Substitutions in a nanobody against a Paenibacillus acyl carrier protein

The nanobody covers a largely hydrophobic surface of helices and loops, dotted with charged side chains, on an acyl carrier protein from an unclassified Paenibacillus. All structures and binding effects here are computed, and none is measured.

Target: MDHNKIDSVLKPILLEVMREGTNIDEIREDTDLINDLALDSILIVNLFAELEEEFRISIRAKDLEQPILKEYRYLKQFVMEKISDDDGMAD

Starting nanobody: QVQLQESGGGLVQPGGSLRLSCAASGSTFSGNLVGWYRQAPGKQREPVAISVSASYQLYAEPVKGRFTISRDNAQNKVYLQMNSLKPEDTAVYYCWLFTLSLYENSWGQGTQVTVSS

The two are predicted to dock like this:
């Protein structure tokens, strides 16, 4: 999945998870998911559940060692890597 | 500043159980990620169990079904119930707090768990 196609799936998921009406145009590569979009622990649970369902990936404890929640581009890269990892769980 | 203190480690026989406890001062577990890492001799520190919220927990594959993480936000404590312990679980276990607003890790000093016959 290329970068443009992943944005068209991943950005709507972020908008659905966020509590407030964030405009999709406000989500940029360097958007801080926690401080700019007010992502908290409850929203993180919802985000992880939506990512696992949509992309058929499994988020593991070791994945949180990467800065996947710091900026949108890091979350996007993580999802792209998980999609290409056929050793991931079939969920 | 944030301080994390583990307790409950020790020596146990294979198949036995231990319960680890971690208390925090200077910060709160509520609203943040909290959990347990471990480091065996000569190995890198690795995640064991992470509580994302009171209702959502992540586990490392080798401990699924044997270990259970739980948190008590009101008392600012996190626990790790370790059942069916195996020699490969021998490690120093570290309490871990990730403060979301600061994007910062905090670590305890560690508690030794030794599983040996």

Numbering runs sequentially along each chain rather than by an antibody scheme. Substitutions are always in the binder, and each mutant is made from and compared with the incumbent, the best design so far.

1. Do Tyr56 to Met, Leu58 to Ile, Leu100 to Pro and Tyr103 to His together raise binding? Prediction: they don't; they lower it sharply. All four original residues lie against the target, with Tyr56 on its Val45 and Phe48, and Tyr103 hydrogen-bonded to its Lys70 backbone. The mutant finds no reliable pose, and no single substitution can be blamed.

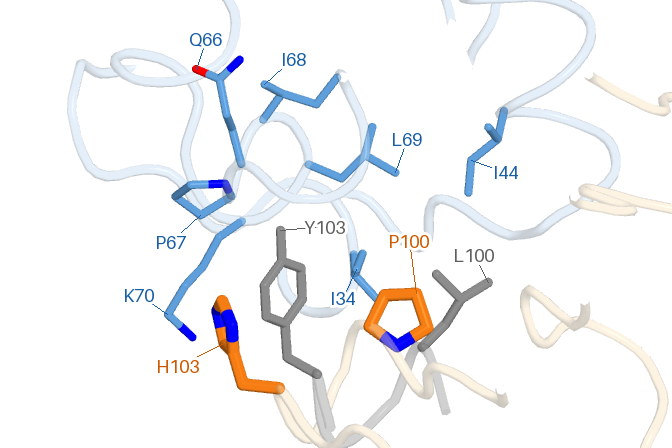
Tyr103 to His and Leu100 to Pro, overlaid on the incumbent's pose near target Ile34, Ile44 and Lys70, with old side chains gray, new ones orange and target residues blue. Here and below, any dashes link polar atoms that lie close in one sampled model; the description keeps to bonds found in a majority of the models.

2. Would a mutant with Ser53 to Tyr, Leu58 to Val, Leu100 to Met and Tyr103 to Phe bind more weakly or more strongly? Prediction: far more weakly. Its placement is uncertain. The substitutions shorten the side chain on target Ala61 and Leu64, remove the Tyr103 hydroxyl and add bulk beside target Val45, any of which could matter.

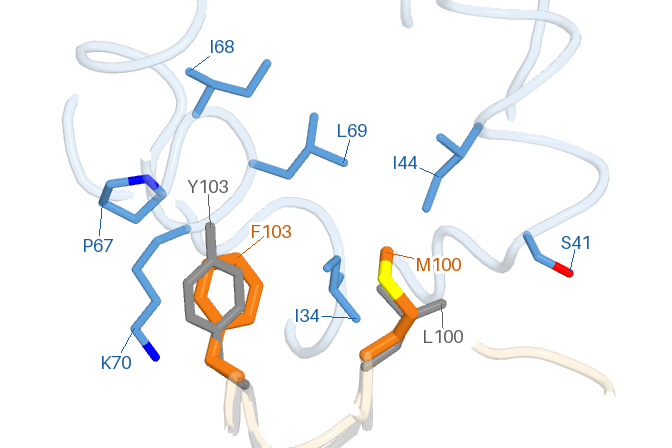
Tyr103 to Phe and Leu100 to Met, with target Ile34, Ile44, Leu69 and Lys70.

3. What happens to binding with Leu100 to Tyr alone? Prediction: it drops steeply. In CDR3, Leu100 nestles among target Ile34, Asp40, Ser41 and Ile44, whereas tyrosine yields no dependable pose. A large, rigid ring presumably fits poorly in a space that suits branched leucine.

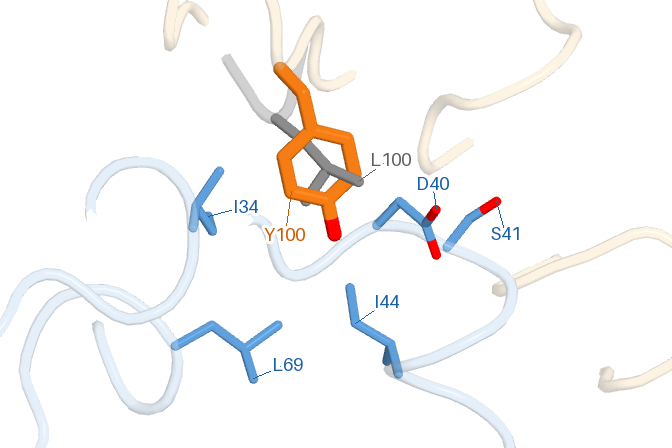
Leu100 to Tyr, overlaid on the incumbent's pose beside target Ile34, Asp40, Ser41 and Ile44.

4. Do Leu58 to Arg and Tyr103 to Thr weaken or strengthen the grip? Prediction: they weaken it greatly. No clear pose emerges. Plausibly, arginine's charge is unwelcome on nonpolar target Ala61 and Leu64, or threonine is too short to cover target Pro67, Leu69 and Lys70 as the ring does.

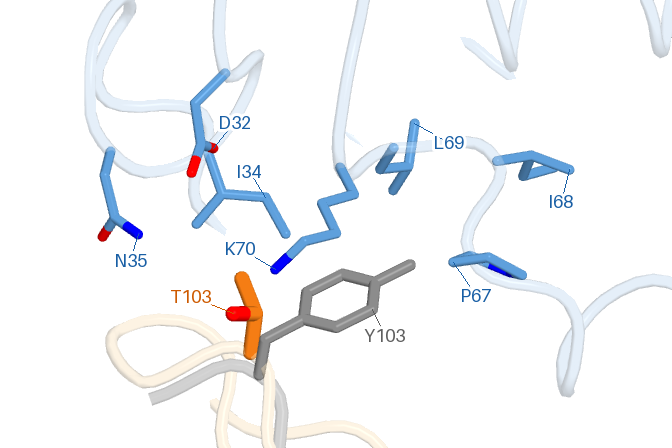
Tyr103 to Thr, with target Ile34, Pro67, Leu69 and Lys70.

5. Do Leu33 to Phe, Val52 to Ile, Tyr56 to Arg and Ser101 to Leu raise binding? Prediction: they do. Where Leu33 only grazes target Leu64, Phe33 rests on Ile44, Leu64 and Leu69. Ile52 keeps target Val45 and trades Ile44 for Phe48 and Leu64. Arg56 leaves target Phe48 but forms a salt bridge with Glu52, and the Leu101 backbone hydrogen-bonds to target Asn35. Leu100 loses target Asp40, and Tyr103 loses target Ile34. Fuller hydrophobic packing and the new polar bonds may share the credit, and all four substitutions carry forward.

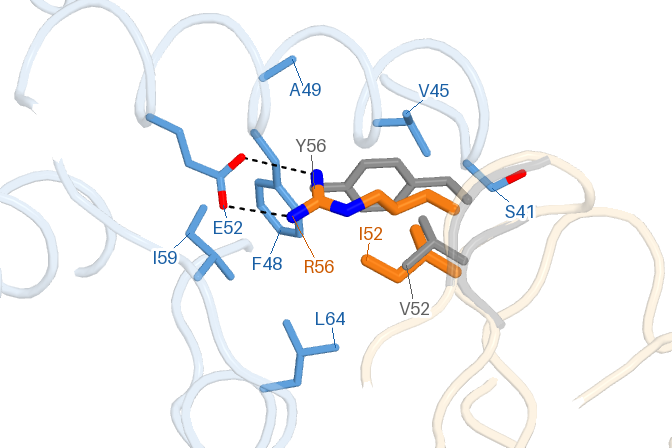
Val52 to Ile and Tyr56 to Arg, with target Val45, Phe48, Glu52 and Leu64.

6. Would Phe33 to Met, Ile52 to Tyr, Arg56 to Leu and Leu100 to Tyr give weaker or stronger binding? Prediction: much weaker. The complex has no trustworthy arrangement. Leucine cannot form a salt bridge with target Glu52, and Tyr100, already unfavorable alone, could suffice to explain the loss.

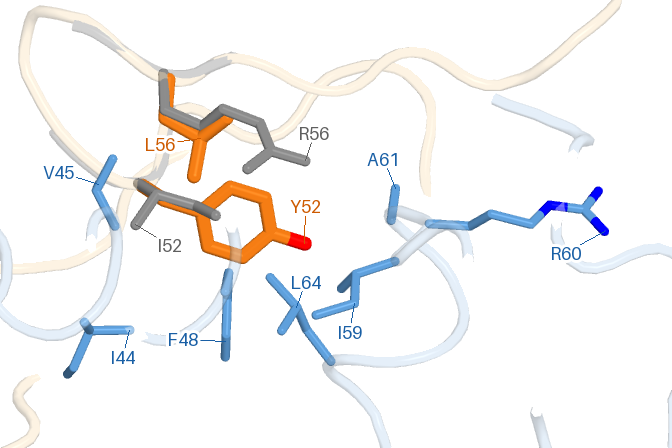
Ile52 to Tyr and Arg56 to Leu, overlaid on the incumbent's pose near target Val45, Phe48 and Leu64.

7. What happens with Phe33 to Ile and Leu58 to Gly? Prediction: binding falls a long way. No pose is well supported. Both original side chains touch target Leu64, so shrinking one and removing the other probably leaves that hydrophobic patch poorly covered.

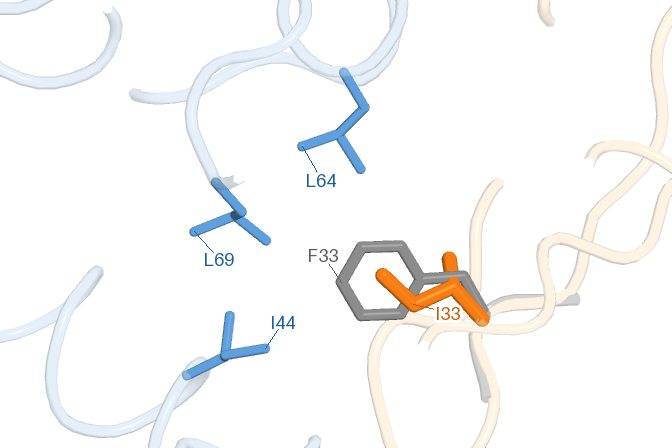
Phe33 to Ile, overlaid on the incumbent's pose beside target Ile44, Leu64 and Leu69.

8. Does Ser53 to Asp weaken or strengthen the grip? Prediction: it strengthens it. In CDR2, serine merely brushes target Ser41 and Val45, while aspartate settles against Ser41. A carboxylate can accept a hydrogen bond from serine, which may explain why it suits this spot. Asp53 joins the incumbent.

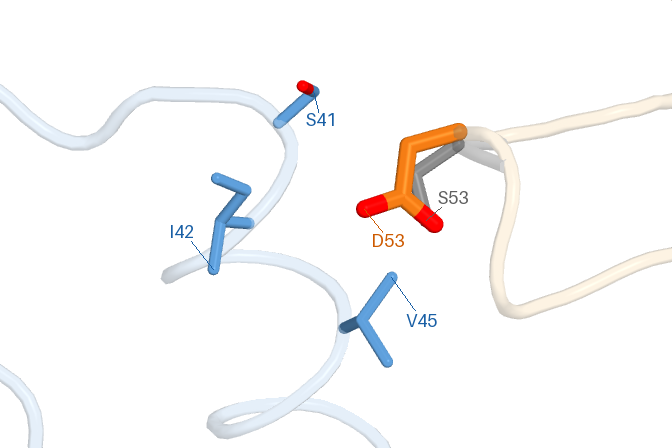
Ser53 to Asp, with target Ser41, Ile42 and Val45.

9. Do Ile52 to Leu and Tyr103 to Phe raise binding? Prediction: they don't; they lower it. Leu52 holds target Val45 and Phe48 but loses Leu64, as does the binder's Phe33. Phe103 keeps the ring's packing and adds target Ile34, but lacks Tyr103's hydrogen bonds to the target backbone at Leu69 and Lys70. Either loss could be responsible.

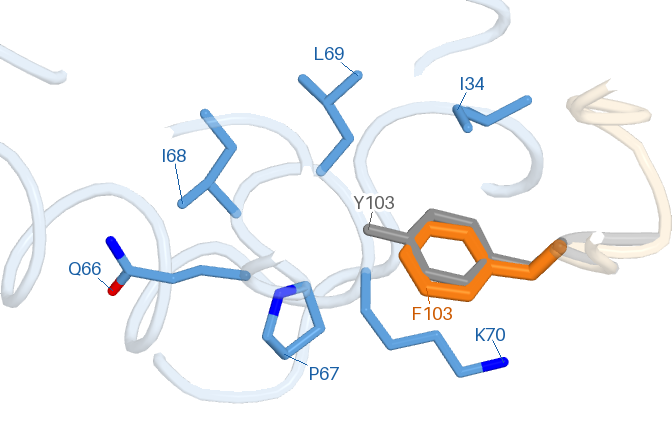
Tyr103 to Phe, with target Ile34, Pro67, Leu69 and Lys70.

10. Would Ile52 to Tyr with Leu100 to Met bind more weakly or more strongly? Prediction: far more weakly. The mutant cannot be placed with confidence. Tyrosine may crowd target Val45, Phe48 and Leu64, and unbranched methionine may fit target Ile34 and Ile44 less snugly.

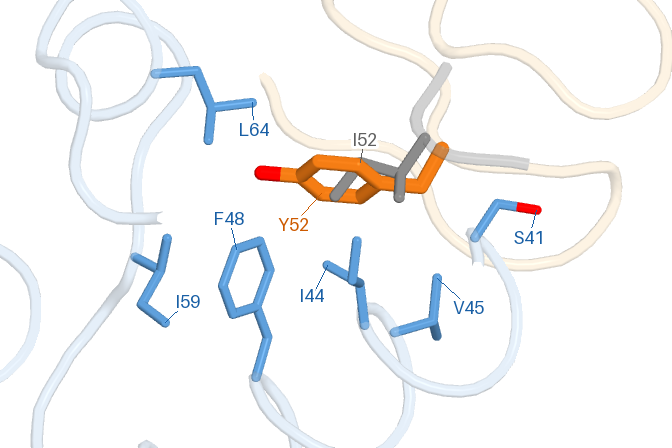
Ile52 to Tyr, with target Val45, Phe48 and Leu64.

11. What happens with Arg56 to Tyr and Tyr103 to Arg? Prediction: binding goes down. Tyr56 regains target Phe48 but replaces the salt bridge to Glu52 with a hydrogen bond. Arg103 pairs with target Asp32 and touches Ile34, giving up packing on Pro67 and Leu69 and the hydrogen bond to Lys70. The binder's Leu58 gains target Ile59, while Leu101 loses its bond to target Asn35. The new contacts apparently do not repay the old.

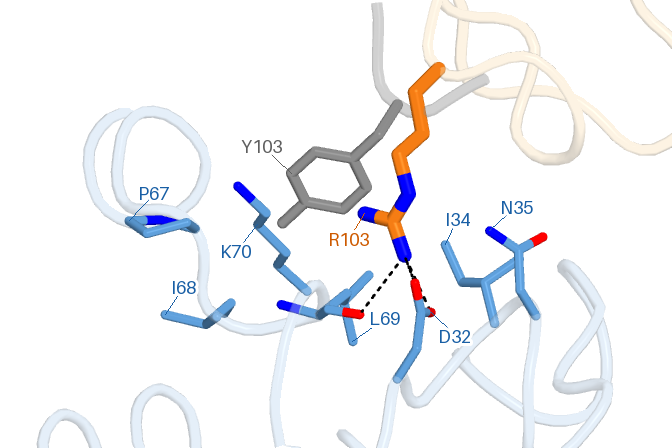
Tyr103 to Arg, with target Asp32, Ile34, Leu69 and Lys70.

12. Does Gly31 to Ser weaken or strengthen the grip? Prediction: it weakens it. Both residues only skim target Ser41, so the contacts do not explain this. CDR1 may benefit from glycine's backbone freedom.

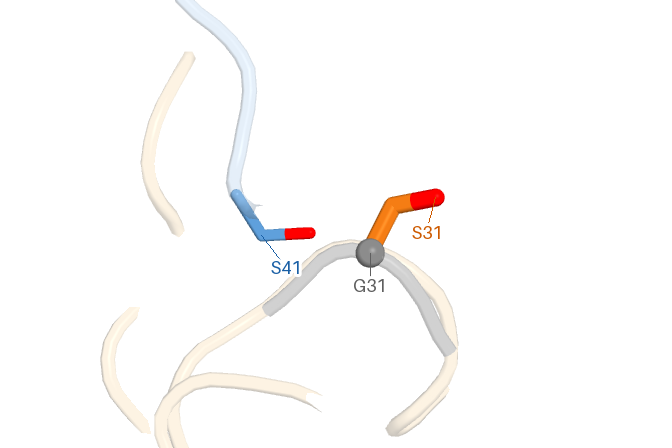
Gly31 to Ser, with target Ser41.

13. Do Arg56 to Thr and Leu101 to Ile raise binding? Prediction: they don't; they cut it severely. No convincing pose remains. Threonine is short and uncharged, unable to form the salt bridge to target Glu52, and isoleucine's branch near the backbone might disturb the bond to target Asn35.

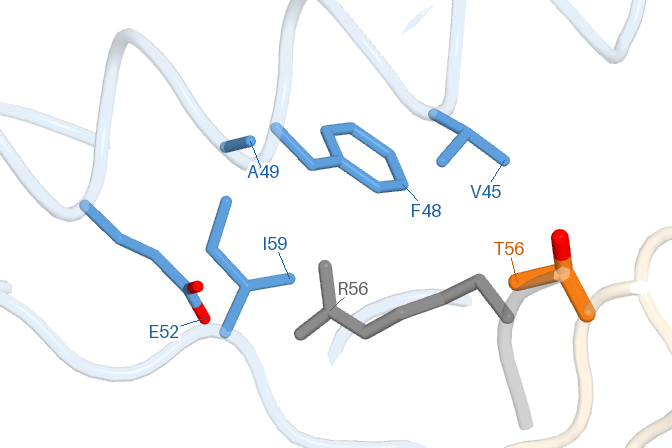
Arg56 to Thr, with target Val45, Phe48 and Glu52.

14. Would Ser55 to Ile with Arg56 to His give weaker or stronger binding? Prediction: much weaker. Ser55 grazes target Val45, and Ile55 makes no lasting contact. His56 stays on target Val45 but loses the salt bridge to Glu52, a likely cost. Added packing by the binder's Tyr37 on target Glu65 and Tyr103 on target Ile34 does not compensate.

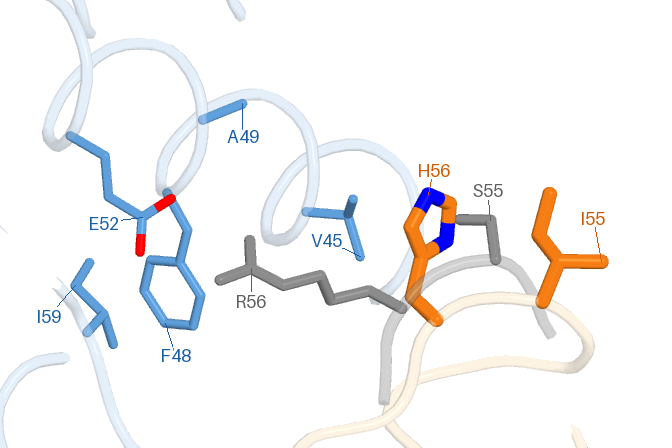
Arg56 to His and Ser55 to Ile, with target Val45, Phe48 and Glu52.

15. What happens with Gly31 to Lys, Phe33 to Glu, Leu100 to Phe and Tyr103 to Arg? Prediction: binding plunges. The pose is unresolved. Possible causes include a charge facing target Ile44, Leu64 and Leu69, and another bulky ring at binder position 100.

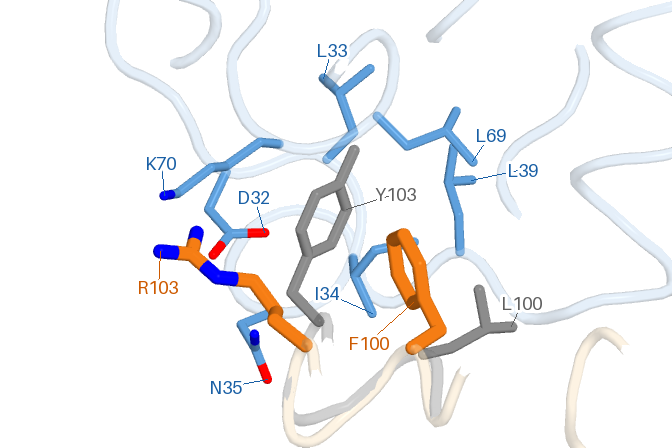
Tyr103 to Arg and Leu100 to Phe, overlaid on the incumbent's pose near target Asp32, Ile34 and Lys70.

16. Do Ile50 to Leu and Ala54 to Val weaken or strengthen the grip? Prediction: they strengthen it. Leu50 lies on target Ala61 and Leu64 just as isoleucine does, and neither residue at binder position 54 touches the target consistently. The contacts leave the gain unexplained, though leucine's shape may fit better. Both substitutions are kept.

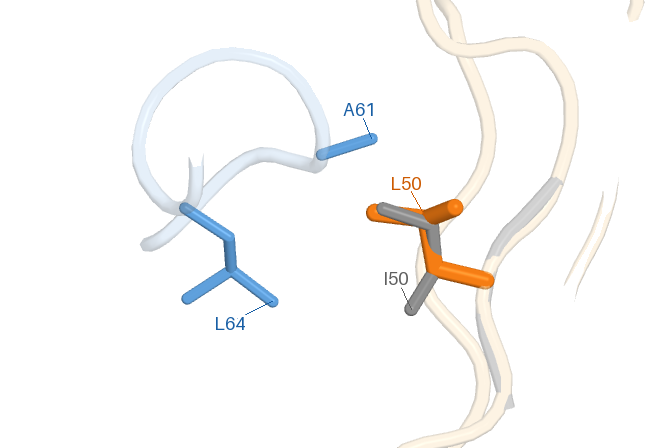
Ile50 to Leu, with target Ala61 and Leu64.

17. Do Leu50 to Ala and Arg56 to Ile raise binding? Prediction: they don't; they lower it heavily. Ala50 scarcely reaches target Ala61 and Leu64, and Ile56 keeps target Val45 without the salt bridge to Glu52. The binder's Ile52 shifts from target Phe48 to Leu64, and Leu101 releases target Asn35. These losses seem to outweigh new packing and a hydrogen bond between binder Tyr37 and target Glu65.

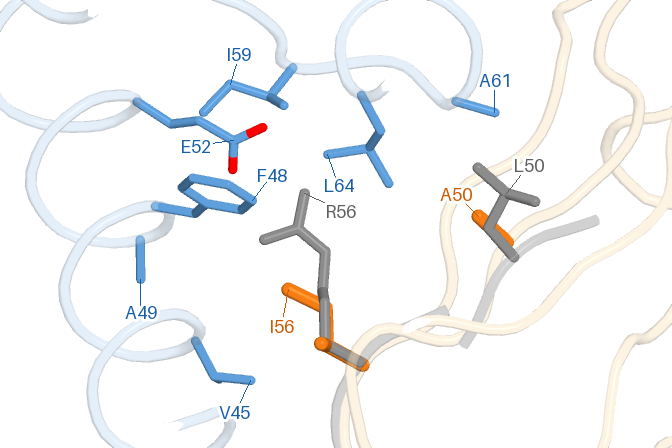
Arg56 to Ile and Leu50 to Ala, with target Val45, Glu52, Ala61 and Leu64.

The best design overall is mutant 16, predicted to bind far better than the start, with a confidently modelled interface. It carries Phe33, Leu50, Ile52, Asp53, Val54, Arg56 and Leu101.

Final nanobody: QVQLQESGGGLVQPGGSLRLSCAASGSTFSGNFVGWYRQAPGKQREPVALSIDVSRQLYAEPVKGRFTISRDNAQNKVYLQMNSLKPEDTAVYYCWLFTLLLYENSWGQGTQVTVSS

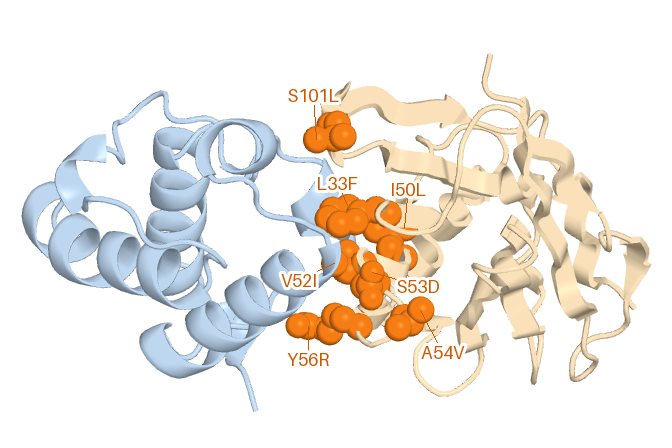
The final complex, with the target pale blue, the binder pale orange and side chains that differ from the start as orange spheres.

The predictions favor closely fitted hydrophobic side chains across this surface: binder Phe33 on target Ile44, Leu64 and Leu69, Leu50 and Leu58 on target Ala61 and Leu64, Ile52 on target Val45 and Phe48, and Leu100 on target Ile34 and Ile44. Framework Pro47 adds contact with target Ala61, Lys62 and Glu65.

Around these, they favor specific polar partners: Arg56 for target Glu52, Asp53 hydrogen-bonded to target Ser41, the Leu101 backbone for target Asn35, and Tyr103, whose ring packs on the target loop while its hydroxyl can bond to the backbone there.

They disfavor tyrosine at binder position 100 and serine at 31, each tested alone. Less certainly, since these changes come in groups, they argue against replacing Arg56 or Tyr103, putting a ring at 52, and placing small or charged side chains against the hydrophobic patch.